# Substitutions in a minibinder against a Micrococcales protein

The target is a putative nucleic acid-binding protein from Micrococcales.

Target sequence: MVSAVTEQRPRSTFVFDDGPLSHFTEAGWLGLLELFVADGEAWLPDTVQHELGAGVDAHPHLRQVLDATWLKVTPVGPAETVAYGFYFGRLVETPPTNVGECGVLALAEFHEAIAVIDDGDARALAKERGVQMTSTISILCDLVTNKHLGFAAAERVADNLLRTEYRLPFAAGGFRQFVSENGLIDPYE

Starting binder: MSKSNEPFTPEQIEKIAELMAIFYENPATEEEVRAELRKNIPDLSDARVEFLVKHLMEMQERRAQ

All structures and binding effects here are computed predictions, not measurements.

## The binder's helices

Is the binder a weaker or stronger partner with Y to K at position 24, E to D at 25, L to R at 52 and R to W at 62? Initially, Y24 touches target G77 and P78, E25 target P78, L52 target F88, and R62 target D46 and H50.

Far weaker, the prediction says. No reliable bound structure emerges, and no single substitution can be blamed. The starting design remains the parent, the best design so far, which only an improvement replaces.

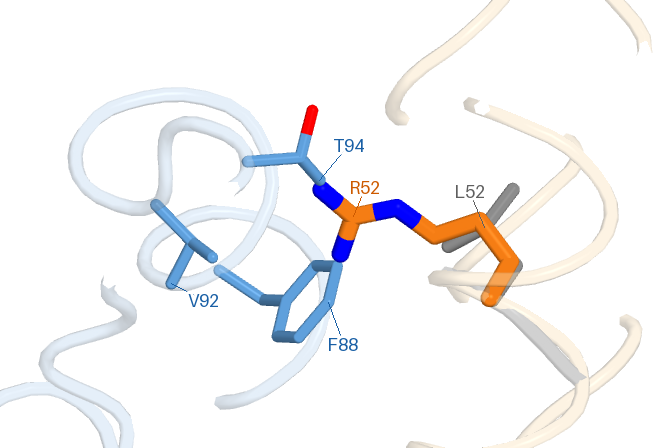
L to R at position 52, overlaid on the parent's pose near target F88, V92 and T94, with the old side chain gray, the new orange and the target blue. Only one of the repeated predictions is pictured each time, with dashes for its possible hydrogen bonds; the description keeps to bonds found in a majority of the models.

Would I regret ordering V to I at position 33, a helix 2 site with no steady target contact?

Not really; predicted binding is about the same. Isoleucine also makes no lasting contact, probably why its extra carbon matters little.

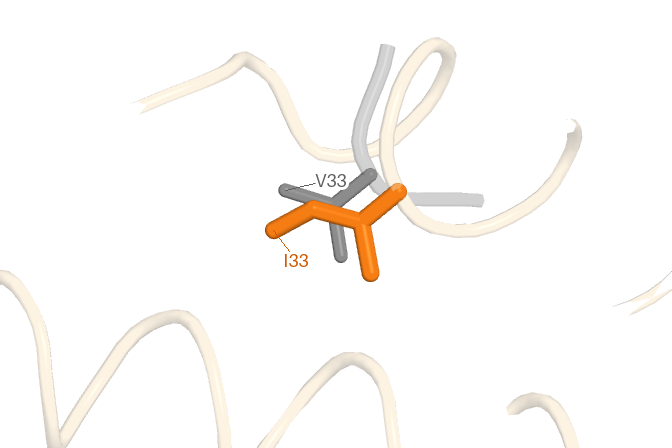
V to I at position 33, with no target residue close enough to draw.

Does I to F at position 13, where helix 1 rests against target F86, G89 and R90, give tighter binding than the parent?

No; modelled binding is weaker, and the binder's placement becomes uncertain. A rigid aromatic ring may be too bulky this close to the target helix.

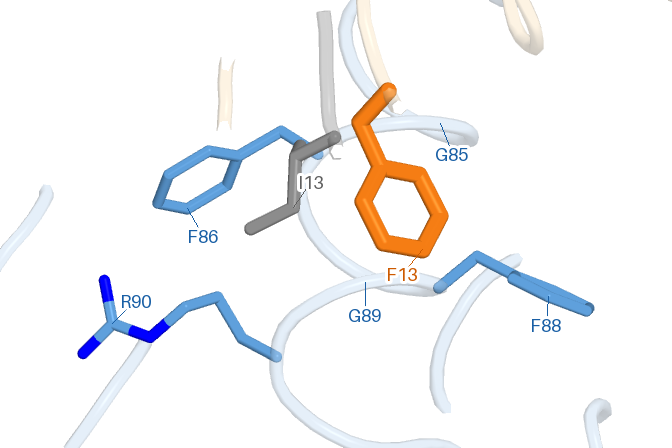
I to F at position 13, beside target F86, G89 and R90.

How does A to S at position 21 rate, given that this helix 1 alanine touches target T81?

Neutral, by prediction. Serine keeps that contact, and its small polar side chain plausibly suits a neighbouring threonine as well as alanine does.

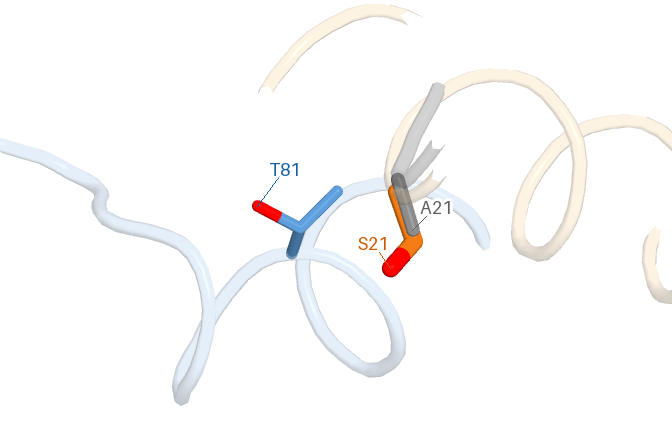
A to S at position 21, beside target T81.

## Around target Y84, F88 and E93

Does L to E at position 52, where helix 3 leans on target F88, make a weaker or stronger partner?

Much weaker, as computed, with no dependable binding arrangement. Burying a carboxylate against a phenyl ring would strip away its water without supplying a polar partner, which may explain the loss.

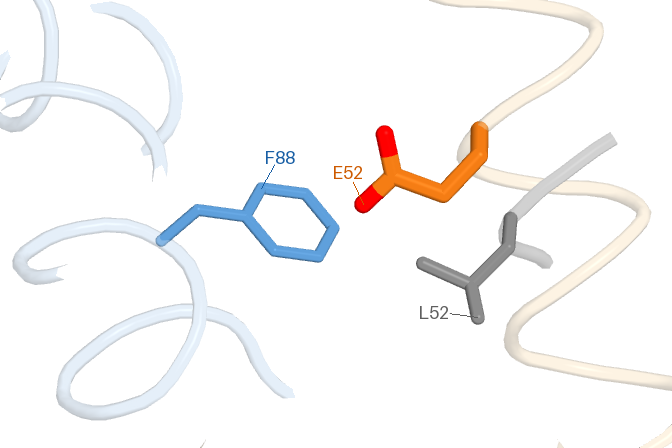
L to E at position 52, beside target F88.

Would I regret combining S to L at position 4, M to L at 20 and Y to M at 24? Loop residue S4 has no steady partner, while on helix 1, M20 meets target Y84 and F88, and Y24 target G77 and P78.

Probably; predicted binding gets worse. The complex is too uncertain to reveal contacts, so the cause stays unresolved.

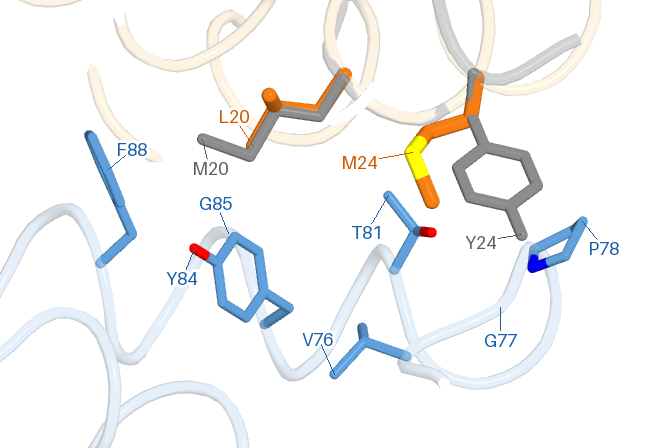
Y to M at position 24 and M to L at 20, near target G77, P78, Y84 and F88.

Does M to T at position 20 alone, replacing the methionine against target Y84 and F88, tighten binding?

No, computed binding is essentially unchanged. T20 touches target Y84 and G85 but no longer F88, and binder Y24 picks up target T81. The new contacts may offset threonine's shorter reach.

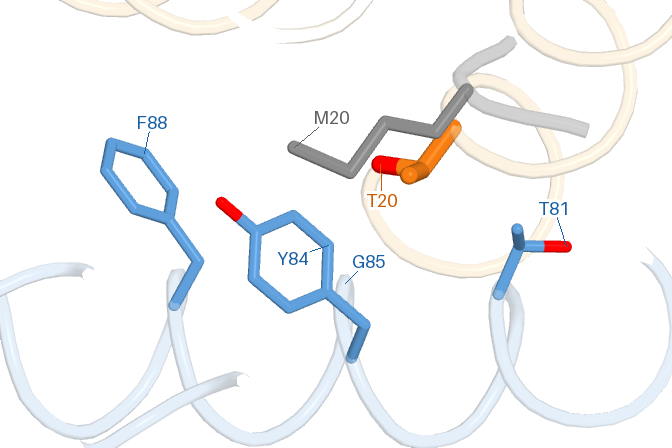
M to T at position 20, among target T81, Y84, G85 and F88.

How does N to Q at position 5 rate, where the binder's opening loop only grazes target E93?

Most likely neutral, the prediction suggests. The longer glutamine settles against target E93, as does binder F51, but contact with a flexible, charged loop residue may be worth little.

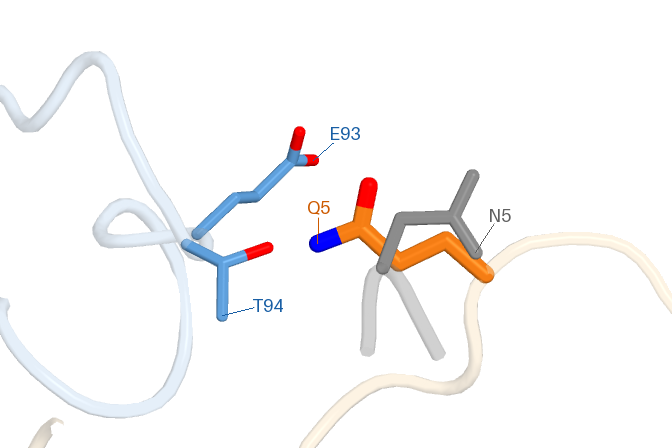
N to Q at position 5, near target E93 and T94.

Is the binder a weaker or stronger partner with L to Q at position 52, replacing the leucine on target F88?

Far weaker, as modelled, and without a trustworthy pose. Glutamine is uncharged, so charge alone cannot explain this position's sensitivity. The glutamate, glutamine and arginine rounds all fit a need for a hydrophobic side chain here.

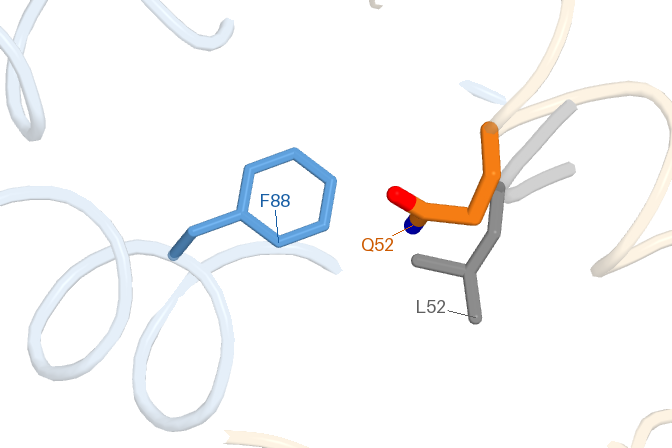
L to Q at position 52, beside target F88.

## The target helix and the loop after it

Would I regret ordering A to V at position 17, E to N at 25 and R to L at 62? On helix 1, A17 touches target V82 and G85, and E25 target P78; on helix 3, R62 reaches target D46 and H50.

Not really; expected binding hardly moves. V17 and L62 keep their partners, while N25 loses its own. Binder F51 gains target P96, M59 gains target Y84, and H55 releases target V99. The original charges at 25 and 62 seem dispensable in this combination.

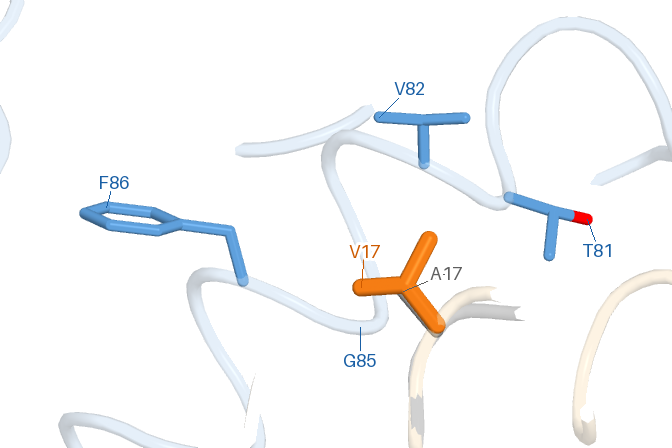
A to V at position 17, near target V82 and G85.

Does binding tighten with N to H at position 5, I to W at 13, A to L at 17 and R to K at 62? N5 brushes target E93; I13 meets target F86, G89 and R90; A17 target V82 and G85; and R62 target D46 and H50.

No; predicted binding is much weaker, with no credible docked structure. Enlarging positions 13 and 17 together could push the helices apart, though this round isolates neither.

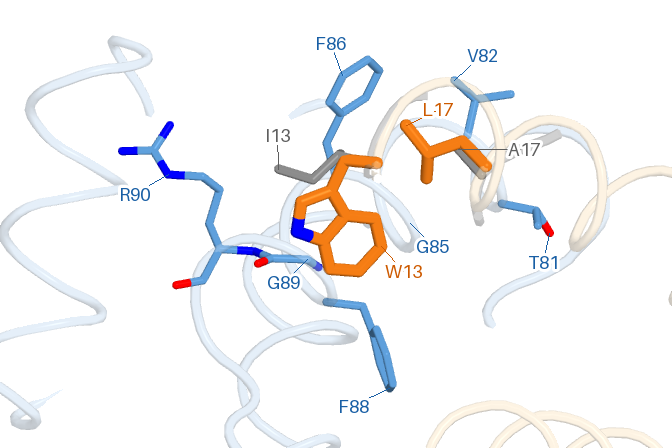
I to W at position 13 and A to L at 17, overlaid on the parent's pose near target V82, G85, F86 and G89.

How do I to T at position 13, A to E at 47 and F to M at 51 rate? I13 touches target F86, G89 and R90. On helix 3, A47 lacks a steady partner, and F51 meets target F88, V92 and T97.

Beneficial, by prediction, and this variant becomes the parent. T13 keeps target F86 and G89, E47 reaches target T94, and M51 lies against target F88 and P96. Binder F8 gains a backbone-to-backbone hydrogen bond with target G89, R48 hydrogen-bonds to target T94, and H55 loses target V99. Smaller or more flexible side chains may allow closer seating, but the credit belongs to the set.

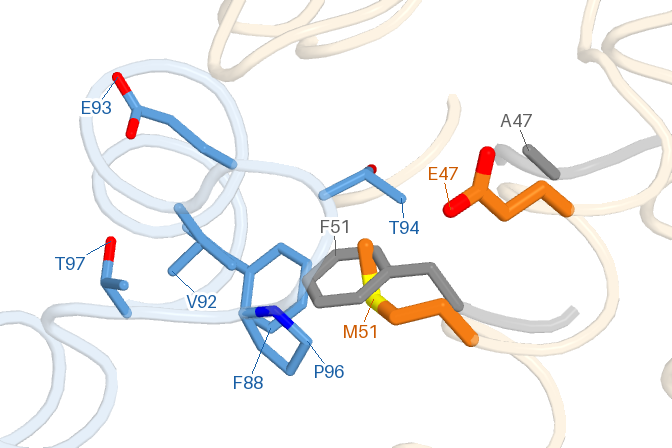
F to M at position 51 and A to E at 47, near target F88, T94 and P96.

Do N to Y at position 5, F to H at 8, M to H at 20 and M to K at 51 make a weaker or stronger partner? N5 touches target E93, loop residue F8 target F88 and G89, M20 target Y84 and F88, and M51 target F88 and P96.

Weaker, the calculation suggests. Y5 skims target E93 and T94, H8 hydrogen-bonds to the target G89 backbone, and H20 to target T81. K51 shifts to target T94, which binder E47 and R48 abandon. Positions 8, 20 and 51 all leave target F88, and polar contacts probably cannot repay that lost hydrophobic cover.

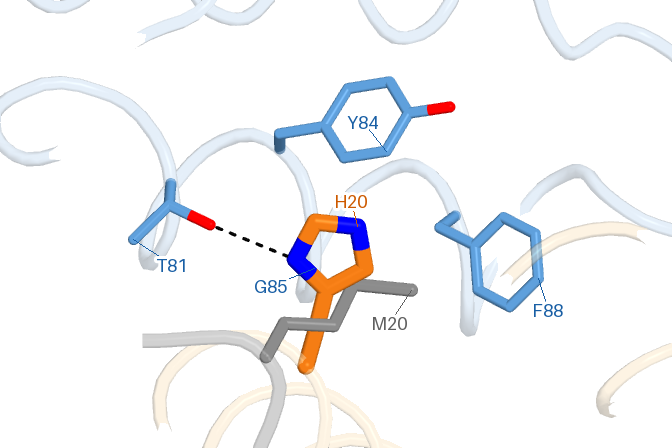
M to H at position 20, among target T81, Y84, G85 and F88.

## Target P78 and the interface edges

Would I regret E to S at position 6, M to A at 20 and E to Q at 25? Loop residue E6 grazes target E93, M20 rests on target Y84 and F88, and E25 brushes target P78.

Probably; computed binding gets far worse, and no pose is convincing. Alanine may leave a gap that threonine could partly fill, although the other substitutions and the changed parent cloud that comparison.

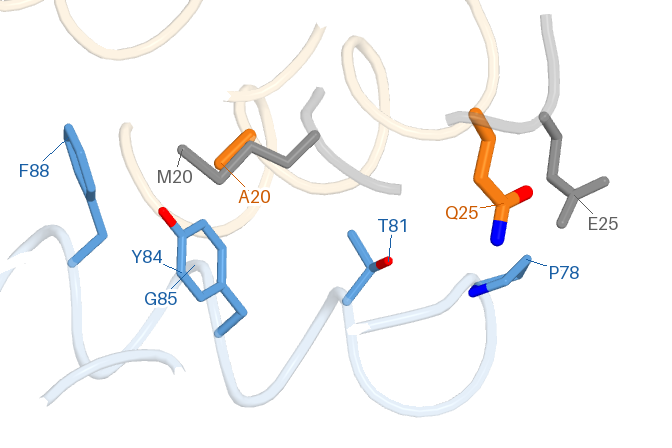
M to A at position 20 and E to Q at 25, near target P78, Y84 and F88.

Does Y to I at position 24, replacing the ring against target G77 and P78, give tighter binding than the parent?

Yes, it is predicted to bind more tightly and becomes the parent. I24 keeps only target P78, while binder H55 regains target V99. A compact aliphatic group may fit the proline ring better, though the contacts alone do not explain the gain.

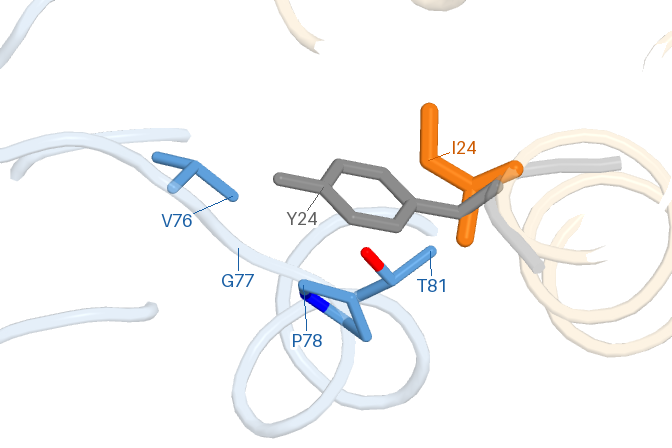
Y to I at position 24, near target G77 and P78.

How do S to A at position 4, P to Y at 7, A to I at 21 and E to F at 25 rate? In the opening loop, S4 skims target T94 and P7 rests on target R90. A21 grazes target T81 and V82, and E25 touches target P78.

Very harmful, as modelled. A4 brushes target R90, while Y7 spreads along target R90 to E93 and forms a backbone hydrogen bond with G89. I21 meets target T81, and F25 target P78. However, binder T13 loses target G89, and A17 loses target V82 and G85, suggesting that added bulk lifts helix 1 from its seat.

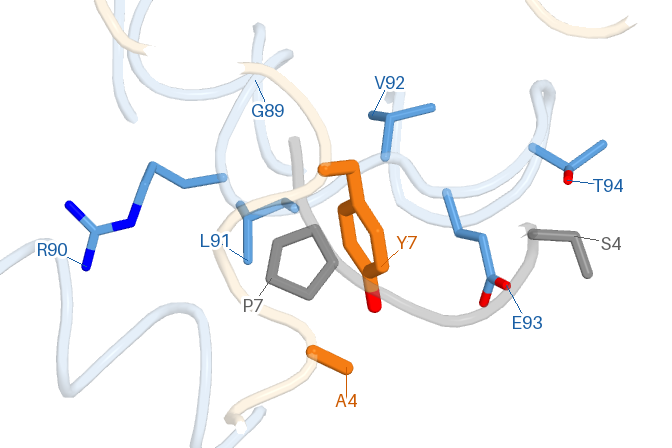
P to Y at position 7 and S to A at 4, along target G89 to T94.

Is the binder a weaker or stronger partner with E to S at position 47, R to K at 48, R to A at 62 and R to E at 63? On helix 3, E47 and R48 touch target T94; R62 skims target D46, T47, H50 and Y84; and R63 grazes target P78.

Stronger, the prediction says, so these substitutions are kept. S47 and K48 only brush target T94, A62 has no steady contact, and E63 settles against target P78. Binder T13 gains a hydrogen bond to the target G89 backbone. Trimming long peripheral side chains may let the centre seat better, but no substitution is tested alone.

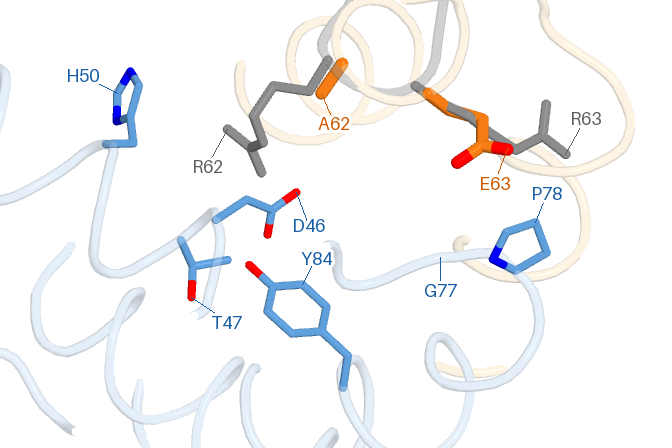
R to E at position 63 and R to A at 62, near target D46, H50, P78 and Y84.

## The whole interface

The best design, predicted to bind far better than the start, is: MSKSNEPFTPEQTEKIAELMAIFIENPATEEEVRAELRKNIPDLSDSKVEMLVKHLMEMQEAEAQ

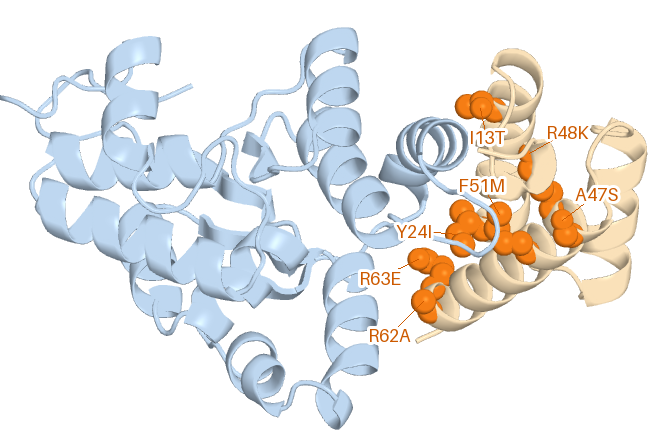
The final complex, with the target pale blue, the binder pale orange and side chains that differ from the start as orange spheres.

This design carries T13, I24, S47, K48, M51, A62 and E63, of which only I24 is tested alone.

The predictions favor hydrophobic cover for target F88 from binder F8, M20, M51 and especially L52. Nearby, binder H55 hydrogen-bonds to target Y84, and M59 rests against it. They also favor small residues at binder positions 13 and 17, close to the target helix, with T13 and the F8 backbone hydrogen-bonding to target G89. Against target P78, they prefer isoleucine to tyrosine at position 24.

They disfavor polar or charged residues at 52 and aromatic bulk at 13. Less certainly, they argue against alanine at 20 and against bulky additions that gain peripheral contacts at the expense of helix 1.